A tryptophan on a loop of the target, the [ribosomal protein bS18]-alanine N-acetyltransferase of Alysiella filiformis, marks one side of the site considered here. From there the site crosses several strands to a loop bearing neighbouring tyrosines. The binder is a 116-residue nanobody. All structures and outcomes here are computed predictions, and none has been tested by experiment.

Target: MLHIRPATAHDLPSLAHIDQYNNPHPWQIAQFSGSLQSPHTHIWLGETQGEICTFIVWQTLFNETELHLIATAPNHRQQGFASQLINTMLAANPNNRFFLEVRQSNLAAQKLYAKHGFHIIAQRNNYYGNEHAIIMEKSC

Starting nanobody: EVQLVESGGGQVETGGSLRLSCQASGSFPRPYDMAWFRQRPGKEREFVATIDYFETEITYGSSVKGRFTISRDNAKSTVYLQMNSLKPEDTAVYYCYARRLLSESWGQGTQVTVSS

The two are predicted to dock like this:
């Protein structure tokens, strides 16, 4: 059973550790700390059997919420944990518009977001030879 | 909507250095990614360097890698381009660029002229 709660400063090393395995450009403690101290940014995590295994970072301004980062430790994937965190973000921000960017090749994440009501609204070209990003939206 | 104002352009001799600044203002609380582009005489606008808001992804165009450094100060809403070992082919109008999701903005440009 996943227990979901807001992150605190003591949790940040665990989040950085998880992100190393989930992000080609992993956030370090400094990025998590900056986000934790931001008044509009929220970090929530999930733990099972006392182990932090998944987290989500989002920013809410007015009626818009942006998903910034979501990750699940490799040994805890495919158990619906990311979906539970997405639902947490959605429930915390009723009547909002939600936005995210996802790599074009990350079909699993795109499928996950589509199941939660996100749809593709644009492609953002990467001018540098890196992979294009897909922008998705969920409306009220 | 973010508004961008570049500064720091000017004339410098080959081998010299300049530092460009770009200040962002407006609907600011979003974590904009920032970039520099340039347009050389008679050429199309080309990518120079980019830095994301969280400073976890920094990329350079091949013609400037090793000579130019992009950085940012989020407290001041400012991005910088340190240009060292300048060459005449670096002569261009340099544009600041910001993007987040569907939003993008361009600065007015600042001229850099590198004399022989």
């Amino acid at each position: 059973m996943l227990h979901i709660r807001p992150a605190t400063a003591h949790d940040l090393p665990s989040l950085a550790h998880i992100d190393q395995y989930n992000n080609p450009h992993p956030w370090q403690i400094a990025q998590f700390s900056g986000s934790l101290q931001s008044p509009h940014t929220h970090i929530w995590l999930g733990e099972t059997q006392g182990e932090i295994c998944t987290f989500i970072v989002w920013q809410t301004l007015f009626n818009e919420t942006e998903l910034h980062l979501i990750a699940t430790a490799p040994n805890h994937r495919q158990q619906g944990f990311a979906s539970q965190l997405i639902n947490t973000m959605l429930a915390a921000n009723p009547n909002n518009r939600f936005f995210l960017e996802v790599r074009q090749s990350n079909l699993a994440a795109q499928k996950l977001y589509a199941k939660h009501g996100f749809h593709i609204i644009a492609q953002r070209n990467n001018y540098y030879g890196n992979e294009h990003a897909i922008i998705m939206e969920k409306s009220c | 909507e973010v508004q961008l104002v570049e500064s720091g352009g000017g004339q410098v001799e080959t081998g010299g250095s300049l530092r460009l600044s770009c200040q962002a203002s407006g609907s600011f609380p979003r974590p904009y990614d920032m970039a520099w582009f340039r347009q050389r005489p008679g050429k199309e606008r080309e990518f120079v360097a980019t830095i994301d808001y969280f400073e976890t992804e920094i990329t350079y165009g091949s013609s400037v890698k090793g000579r130019f450094t992009i950085s940012r100060d989020n407290a001041k809403s400012t991005v910088y381009l340190q240009m060292n070992s300048l060459k005449p082919e670096d002569t261009a109008v340099y544009y600041c660029y910001a993007r987040r999701l569907l939003s993008e903005s361009w600065g007015q440009g600042t001229q850099v002229t590198v004399s022989s």

Numbering runs sequentially along each chain and follows no antibody scheme. In the starting model, the binder's CDR1 lies against target Q59, L61, E64 and H68. CDR2 covers the tryptophan, W27, along with target H25 and Q31, while CDR3 reaches target E66, F99, R124 and I135. Framework residues F37 and F47 rest on target Y127 and Y128. Each mutant is made from, and compared with, the template, meaning the best design so far.

## Mutant 1: P31Y

Predicted affinity after P31Y, in CDR1, stands far below that of the template. The binder's proline packs against target H68, and the tyrosine mutant cannot be placed on the target with confidence. A rigid aromatic ring may be hard to fit here, or losing proline may change the loop's shape.

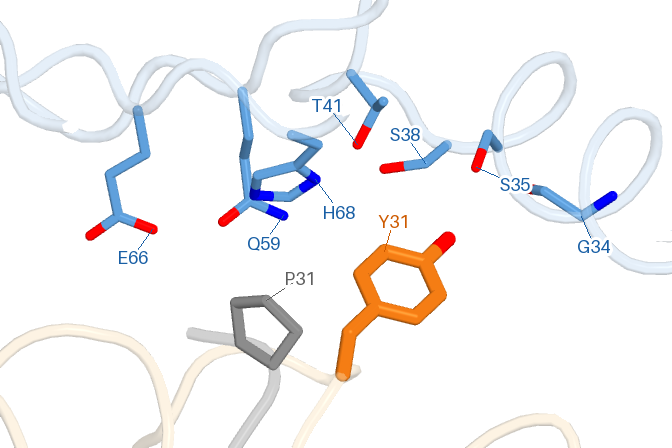
P31Y near target Q59, E66 and H68, with the old side chain gray, the new one orange and target residues blue. The close-ups each come from a single predicted structure, whose polar contacts are dashed; only those that persist from model to model count as bonds in the text.

## Mutant 2: E57Q

If E57Q were made in CDR2, binding would probably be severely compromised. The binder's glutamate lies against target H25 and hydrogen bonds to target N130, whereas the mutant has no dependable pose. Glutamine keeps nearly the same shape but drops the negative charge, which suggests that the charge matters.

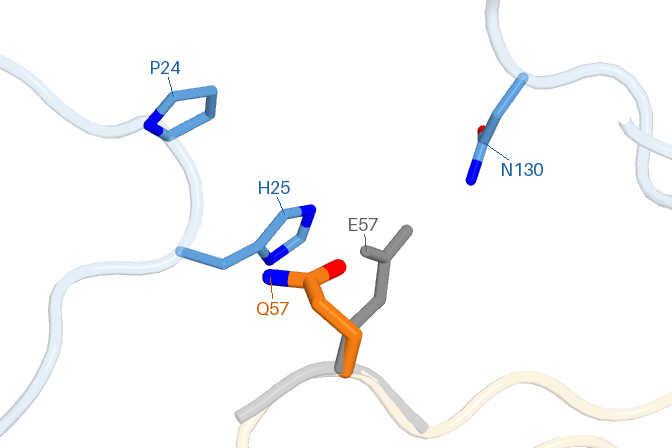
E57Q laid onto the template's pose, beside target P24, H25 and N130.

## Mutant 3: E57L and L101R

With E57L in CDR2 and L101R in CDR3, predicted affinity sinks below the template's. The first replacement removes the carboxylate beside target H25 and N130. The second puts a charge where leucine meets hydrophobic target F99 and I135. Either could be costly, and the modelled complex is too uncertain to separate them.

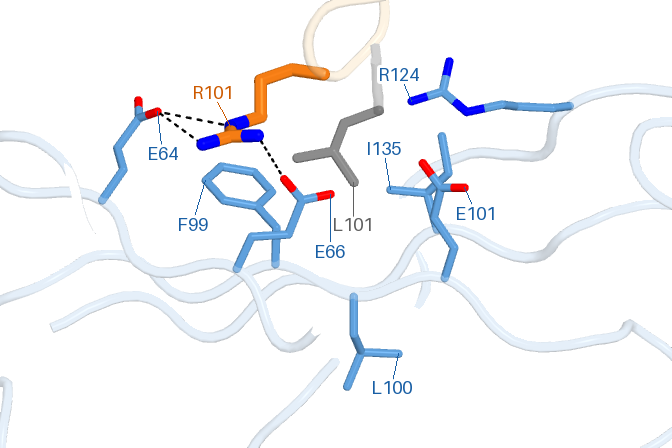
L101R among target E64, E66, F99 and I135.

## Mutant 4: F54A

The F54A mutant, altered in CDR2, is predicted to bind the target worse. The binder's phenylalanine packs against target W27 and H68, and with alanine no reliable pose emerges. A methyl group presumably leaves empty much of the space that the ring fills between these aromatic side chains.

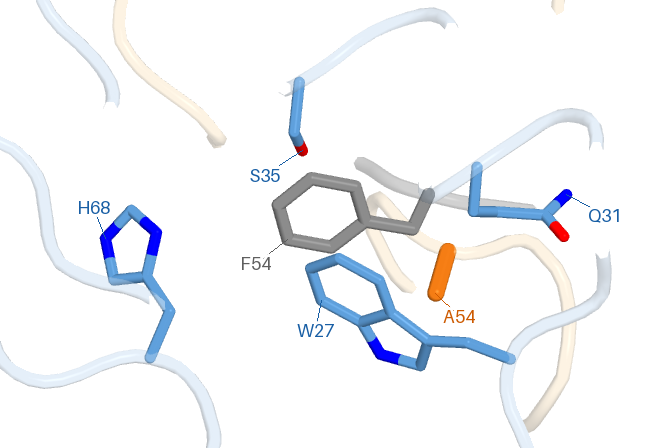
F54A beside target W27, Q31 and H68.

## Mutant 5: R30Y

For R30Y, in CDR1, the predicted affinity is heavily compromised. The binder's arginine hydrogen bonds to target Q59, lies along L61 and forms a salt bridge with E64. The mutant's placement is uncertain, but tyrosine has neither the positive charge nor the flexible reach that seem to suit this acidic patch.

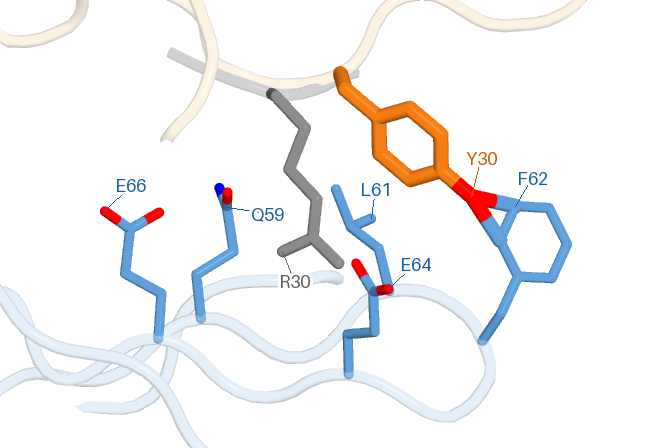
R30Y beside target Q59, L61, E64 and E66.

## Mutant 6: P29T and T56L

Predicted affinity after P29T in CDR1 and T56L in CDR2 stands above that of the template. The binder's T29 keeps proline's backbone hydrogen bond to target Q59 and its contact with L61, and also reaches target H40. Binder L56 sits on target W27 and Q31 as threonine does, but offers a larger nonpolar surface. Nearby, binder F54 gains contact with target Q31. Closer packing in either loop could explain the gain, so the credit belongs to the pair, and both replacements enter the template.

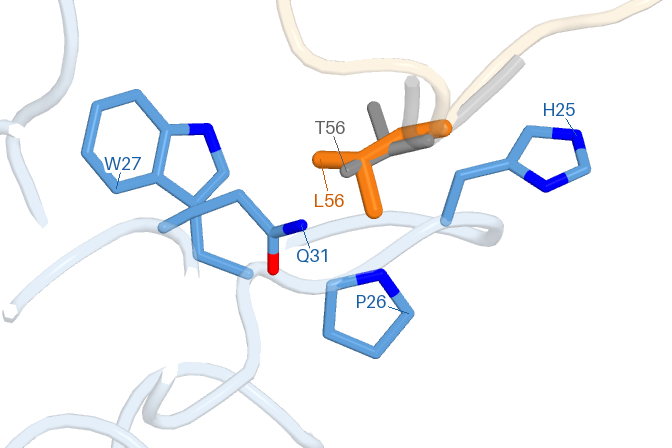
T56L beside target H25, P26, W27 and Q31.

## Mutant 7: E57D

If E57D were made, binding would probably be little changed. In the current template, the binder's glutamate touches target H25 and forms a salt bridge with target R103. The shorter aspartate keeps the H25 contact but loses the bridge, while binder F37 picks up contact with target Y127. Set beside E57Q, this suggests that negative charge counts for more than chain length or that particular bridge. The template retains E57.

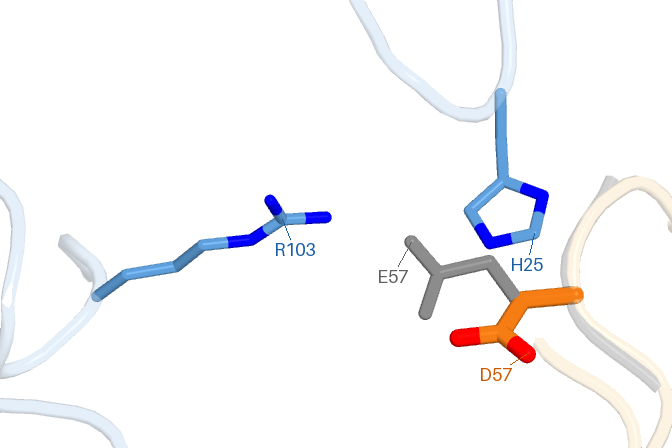
E57D with target H25 and R103.

## Mutant 8: F54L and T59S

With F54L and T59S, both in CDR2, predicted affinity falls far below the template's. Binder F54 packs on target W27 and Q31, its backbone hydrogen bonding to the latter, and binder T59 hydrogen bonds to target N130. The mutant yields no trustworthy pose. Serine keeps a hydroxyl while leucine gives up the flat ring, so position 54 is the likelier cause, though neither replacement is tested alone.

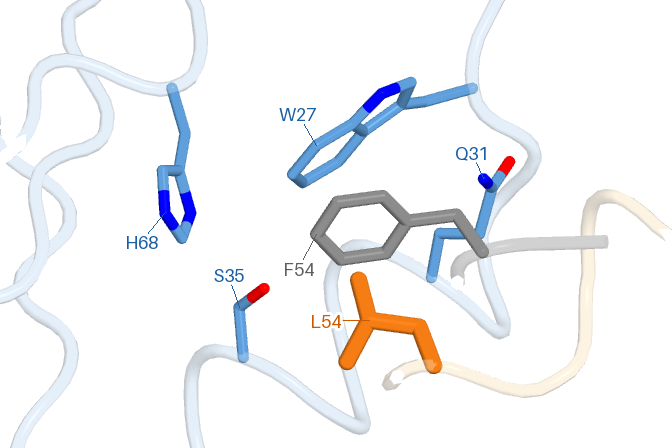
F54L beside target W27, Q31 and H68.

## Mutant 9: R30Y and L102Q

The mutant combining R30Y with L102Q, in CDR3, is predicted to bind much worse, and its position on the target is unresolved. Tyrosine again removes the binder's salt bridge to target E64, while glutamine puts a polar amide where leucine touches target I135. Since R30Y alone is very damaging in the starting design, this says little about L102Q.

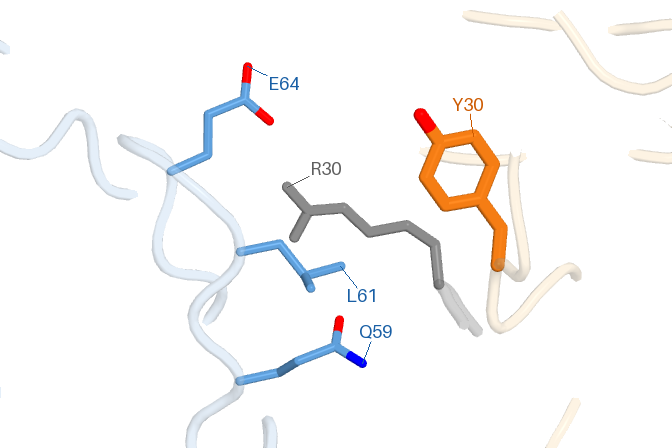
R30Y laid onto the template's pose, beside target Q59, L61 and E64.

## Mutant 10: L56K

For L56K, the predicted affinity is compromised. The binder's lysine leaves leucine's place on target W27 and Q31, forming a salt bridge with target D19 and contacts with target N23 and L69. Binder R30 gains contacts with target Q59, but binder F54 loses target Q31 and binder E57 loses target H25. Binder D33 also comes close to the like charge of target E101. The new salt bridge apparently cannot make up for the disturbed packing around the tryptophan loop.

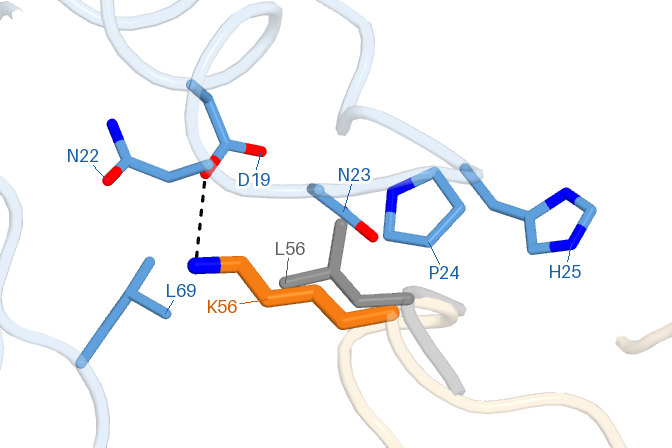
L56K with target D19, N23 and L69, the template laid onto the mutant's pose.

## Mutant 11: T50M

Predicted affinity after T50M, in CDR2, stands above that of the template. In the template, the binder's threonine only grazes target N130, whereas methionine packs against target Y128. A long, flexible, sulfur-containing side chain is well suited to lying on an aromatic ring, which plausibly explains the gain. Elsewhere, binder R30 adds a hydrogen bond to the backbone of target Q59, binder E57 bonds to target N130, and binder L101 meets target I135. M50 is carried forward.

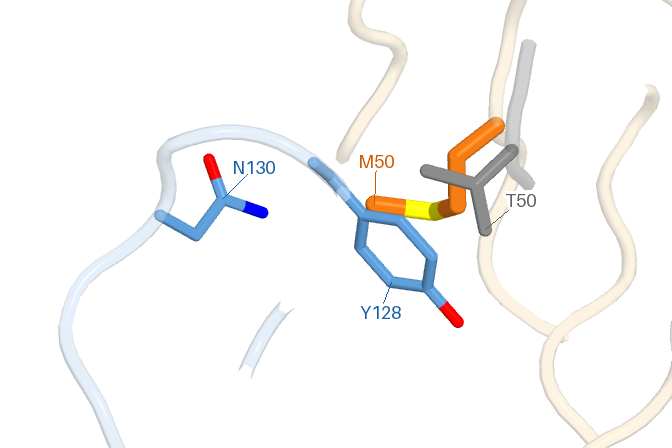
T50M beside target Y128 and N130.

## Mutant 12: P31I and L102I

If P31I and L102I were made together, binding would probably be greatly weakened. Locally, little looks amiss: binder I31 still touches target H68, and binder I102 keeps target I135 while adding I121. The losses fall on their neighbours, as binder R30 gives up hydrogen bonds to the backbone of target Q59 and E64, and binder L101 leaves target I135. Isoleucine branches close to the backbone and might distort either loop, but the responsibility cannot be assigned.

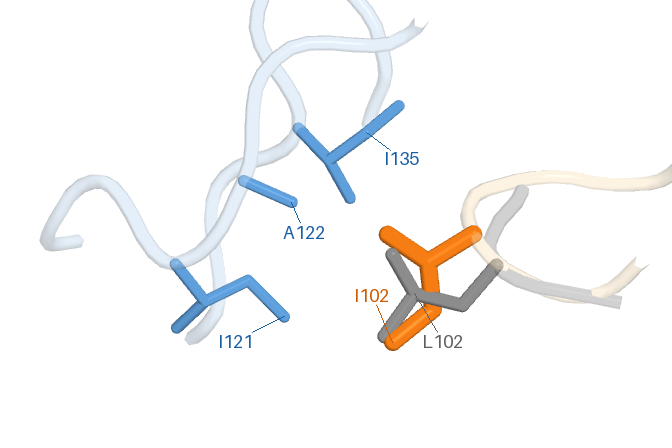
L102I beside target I121, A122 and I135.

## Mutant 13: T29P and L56T

With T29P and L56T, which restore the starting residues while keeping M50, predicted affinity sinks far below the template's. Binder P29 only brushes target Q59 and L61, without threonine's H40 contact or the backbone hydrogen bond. Binder T56 loses target W27 and scarcely reaches Q31. Binder R30 also loses its bond to the backbone of target Q59. This supports the value of T29 and L56 together, still without separating them.

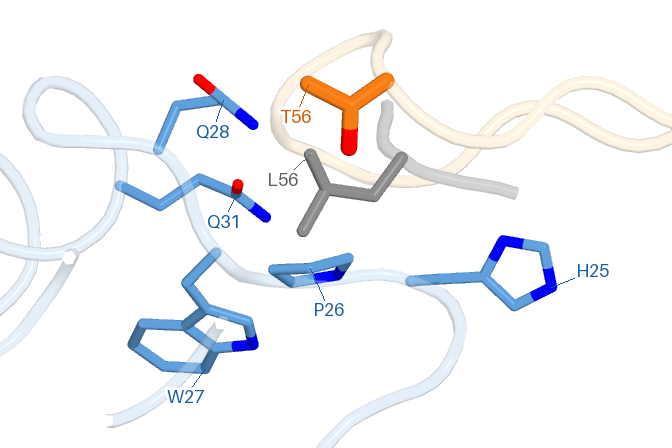
L56T beside target H25, W27 and Q31.

## Mutant 14: F54Y

The F54Y mutant is predicted to bind the target better. The binder's tyrosine makes the same contacts as phenylalanine, packing on target W27 and Q31 and keeping the backbone hydrogen bond to Q31. The contacts therefore do not explain the gain, although a ring with a polar tip may suit the partly polar surroundings. Y54 joins the template.

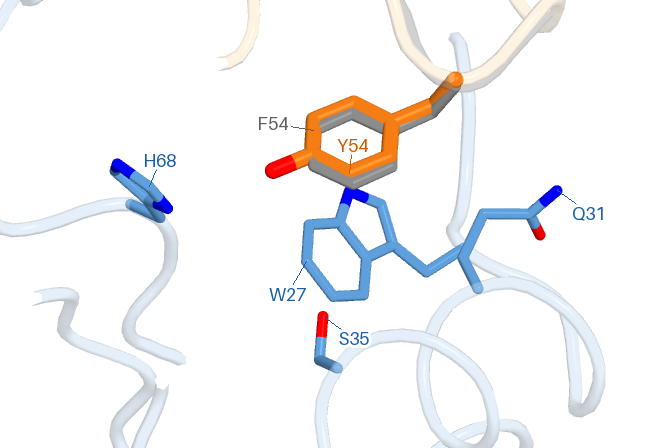
F54Y beside target W27, Q31, S35 and H68.

## Mutant 15: P31R and R99I

For P31R with R99I, in CDR3, the predicted affinity is essentially unaltered. Binder R31 keeps the contact with target H68 and adds a salt bridge to target E66. Binder I99 still packs on target R124, without arginine's like-charge repulsion. Binder R30 and R100 gain salt bridges to target E64, and binder Y54 bonds to target H68. Against this, R30 loses its hydrogen bonds to target Q59 and the E64 backbone, so gains and losses may cancel. Position 31 can evidently hold a large, flexible side chain, at least in this pairing. Neither replacement is kept.

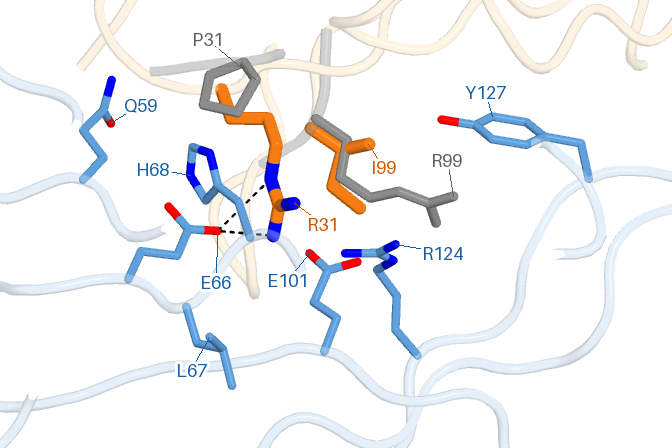
P31R and R99I with target E66, H68 and R124.

## Mutant 16: Y54D

Predicted affinity after Y54D stands far below that of the template. The binder's tyrosine covers target W27 and Q31, while the aspartate mutant has no well-defined pose. A short, charged side chain offers little packing surface and is probably costly to strip of water beside a tryptophan.

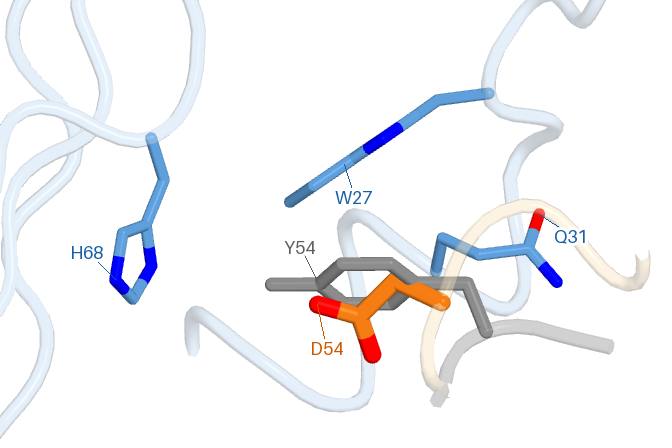
Y54D laid onto the template's pose, beside target W27, Q31 and H68.

## Mutant 17: T29S and Y54L

If T29S and Y54L were made together, binding would probably be badly compromised. Serine lacks the methyl group of binder T29, which packs on target H40 and L61, and leucine removes the ring from target W27 and Q31. No convincing complex is modelled, and either replacement may contribute. The result does agree with the earlier ones at position 54, where every mutant lacking an aromatic ring fares worse.

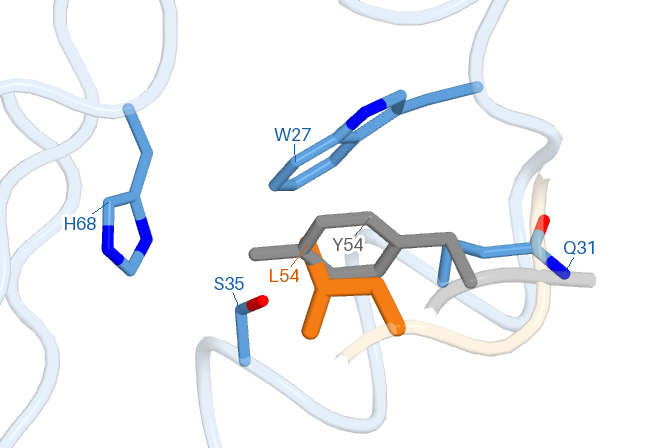
Y54L beside target W27, Q31 and H68.

## What the target favors

The best design overall is mutant 14, which carries P29T, T50M, F54Y and T56L. It is predicted to bind far better than the starting nanobody, and its interface is modelled with confidence.

Final nanobody: EVQLVESGGGQVETGGSLRLSCQASGSFTRPYDMAWFRQRPGKEREFVAMIDYYELEITYGSSVKGRFTISRDNAKSTVYLQMNSLKPEDTAVYYCYARRLLSESWGQGTQVTVSS

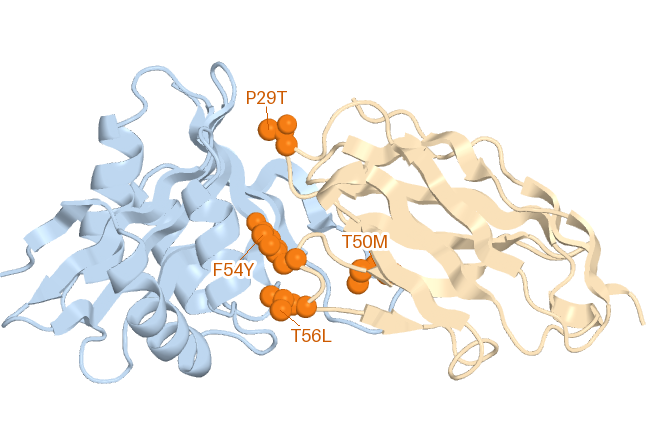
The final complex, with the target pale blue, the binder pale orange and the side chains that differ from the start as orange spheres.

The predictions favor covering target W27 and Q31 with an aromatic ring at binder position 54, tyrosine ahead of phenylalanine. Leucine beside it at 56 is favored in combination with threonine at 29, which meets target H40, Q59 and L61. On target Y128, methionine at binder position 50 does better than threonine. Binder F37 and F47 also rest on the target's tyrosines, but are never varied.

Charge appears to matter at binder position 30, where arginine engages target Q59 and the acidic E64 and E66 patch, and at 57, where glutamate or aspartate suits the surroundings of target H25. Proline at binder position 31 and leucines at 101 and 102 are reasonable to keep, though the leucines, which cover target F99, I121 and I135, are only tested alongside other replacements.

The predictions argue against nonaromatic residues at binder position 54, neutral ones at 57, lysine at 56 and tyrosine at 30 or 31. They also caution against pursuing new salt bridges at the expense of existing packing and hydrogen bonds, since the mutants making that exchange show no gain in predicted affinity.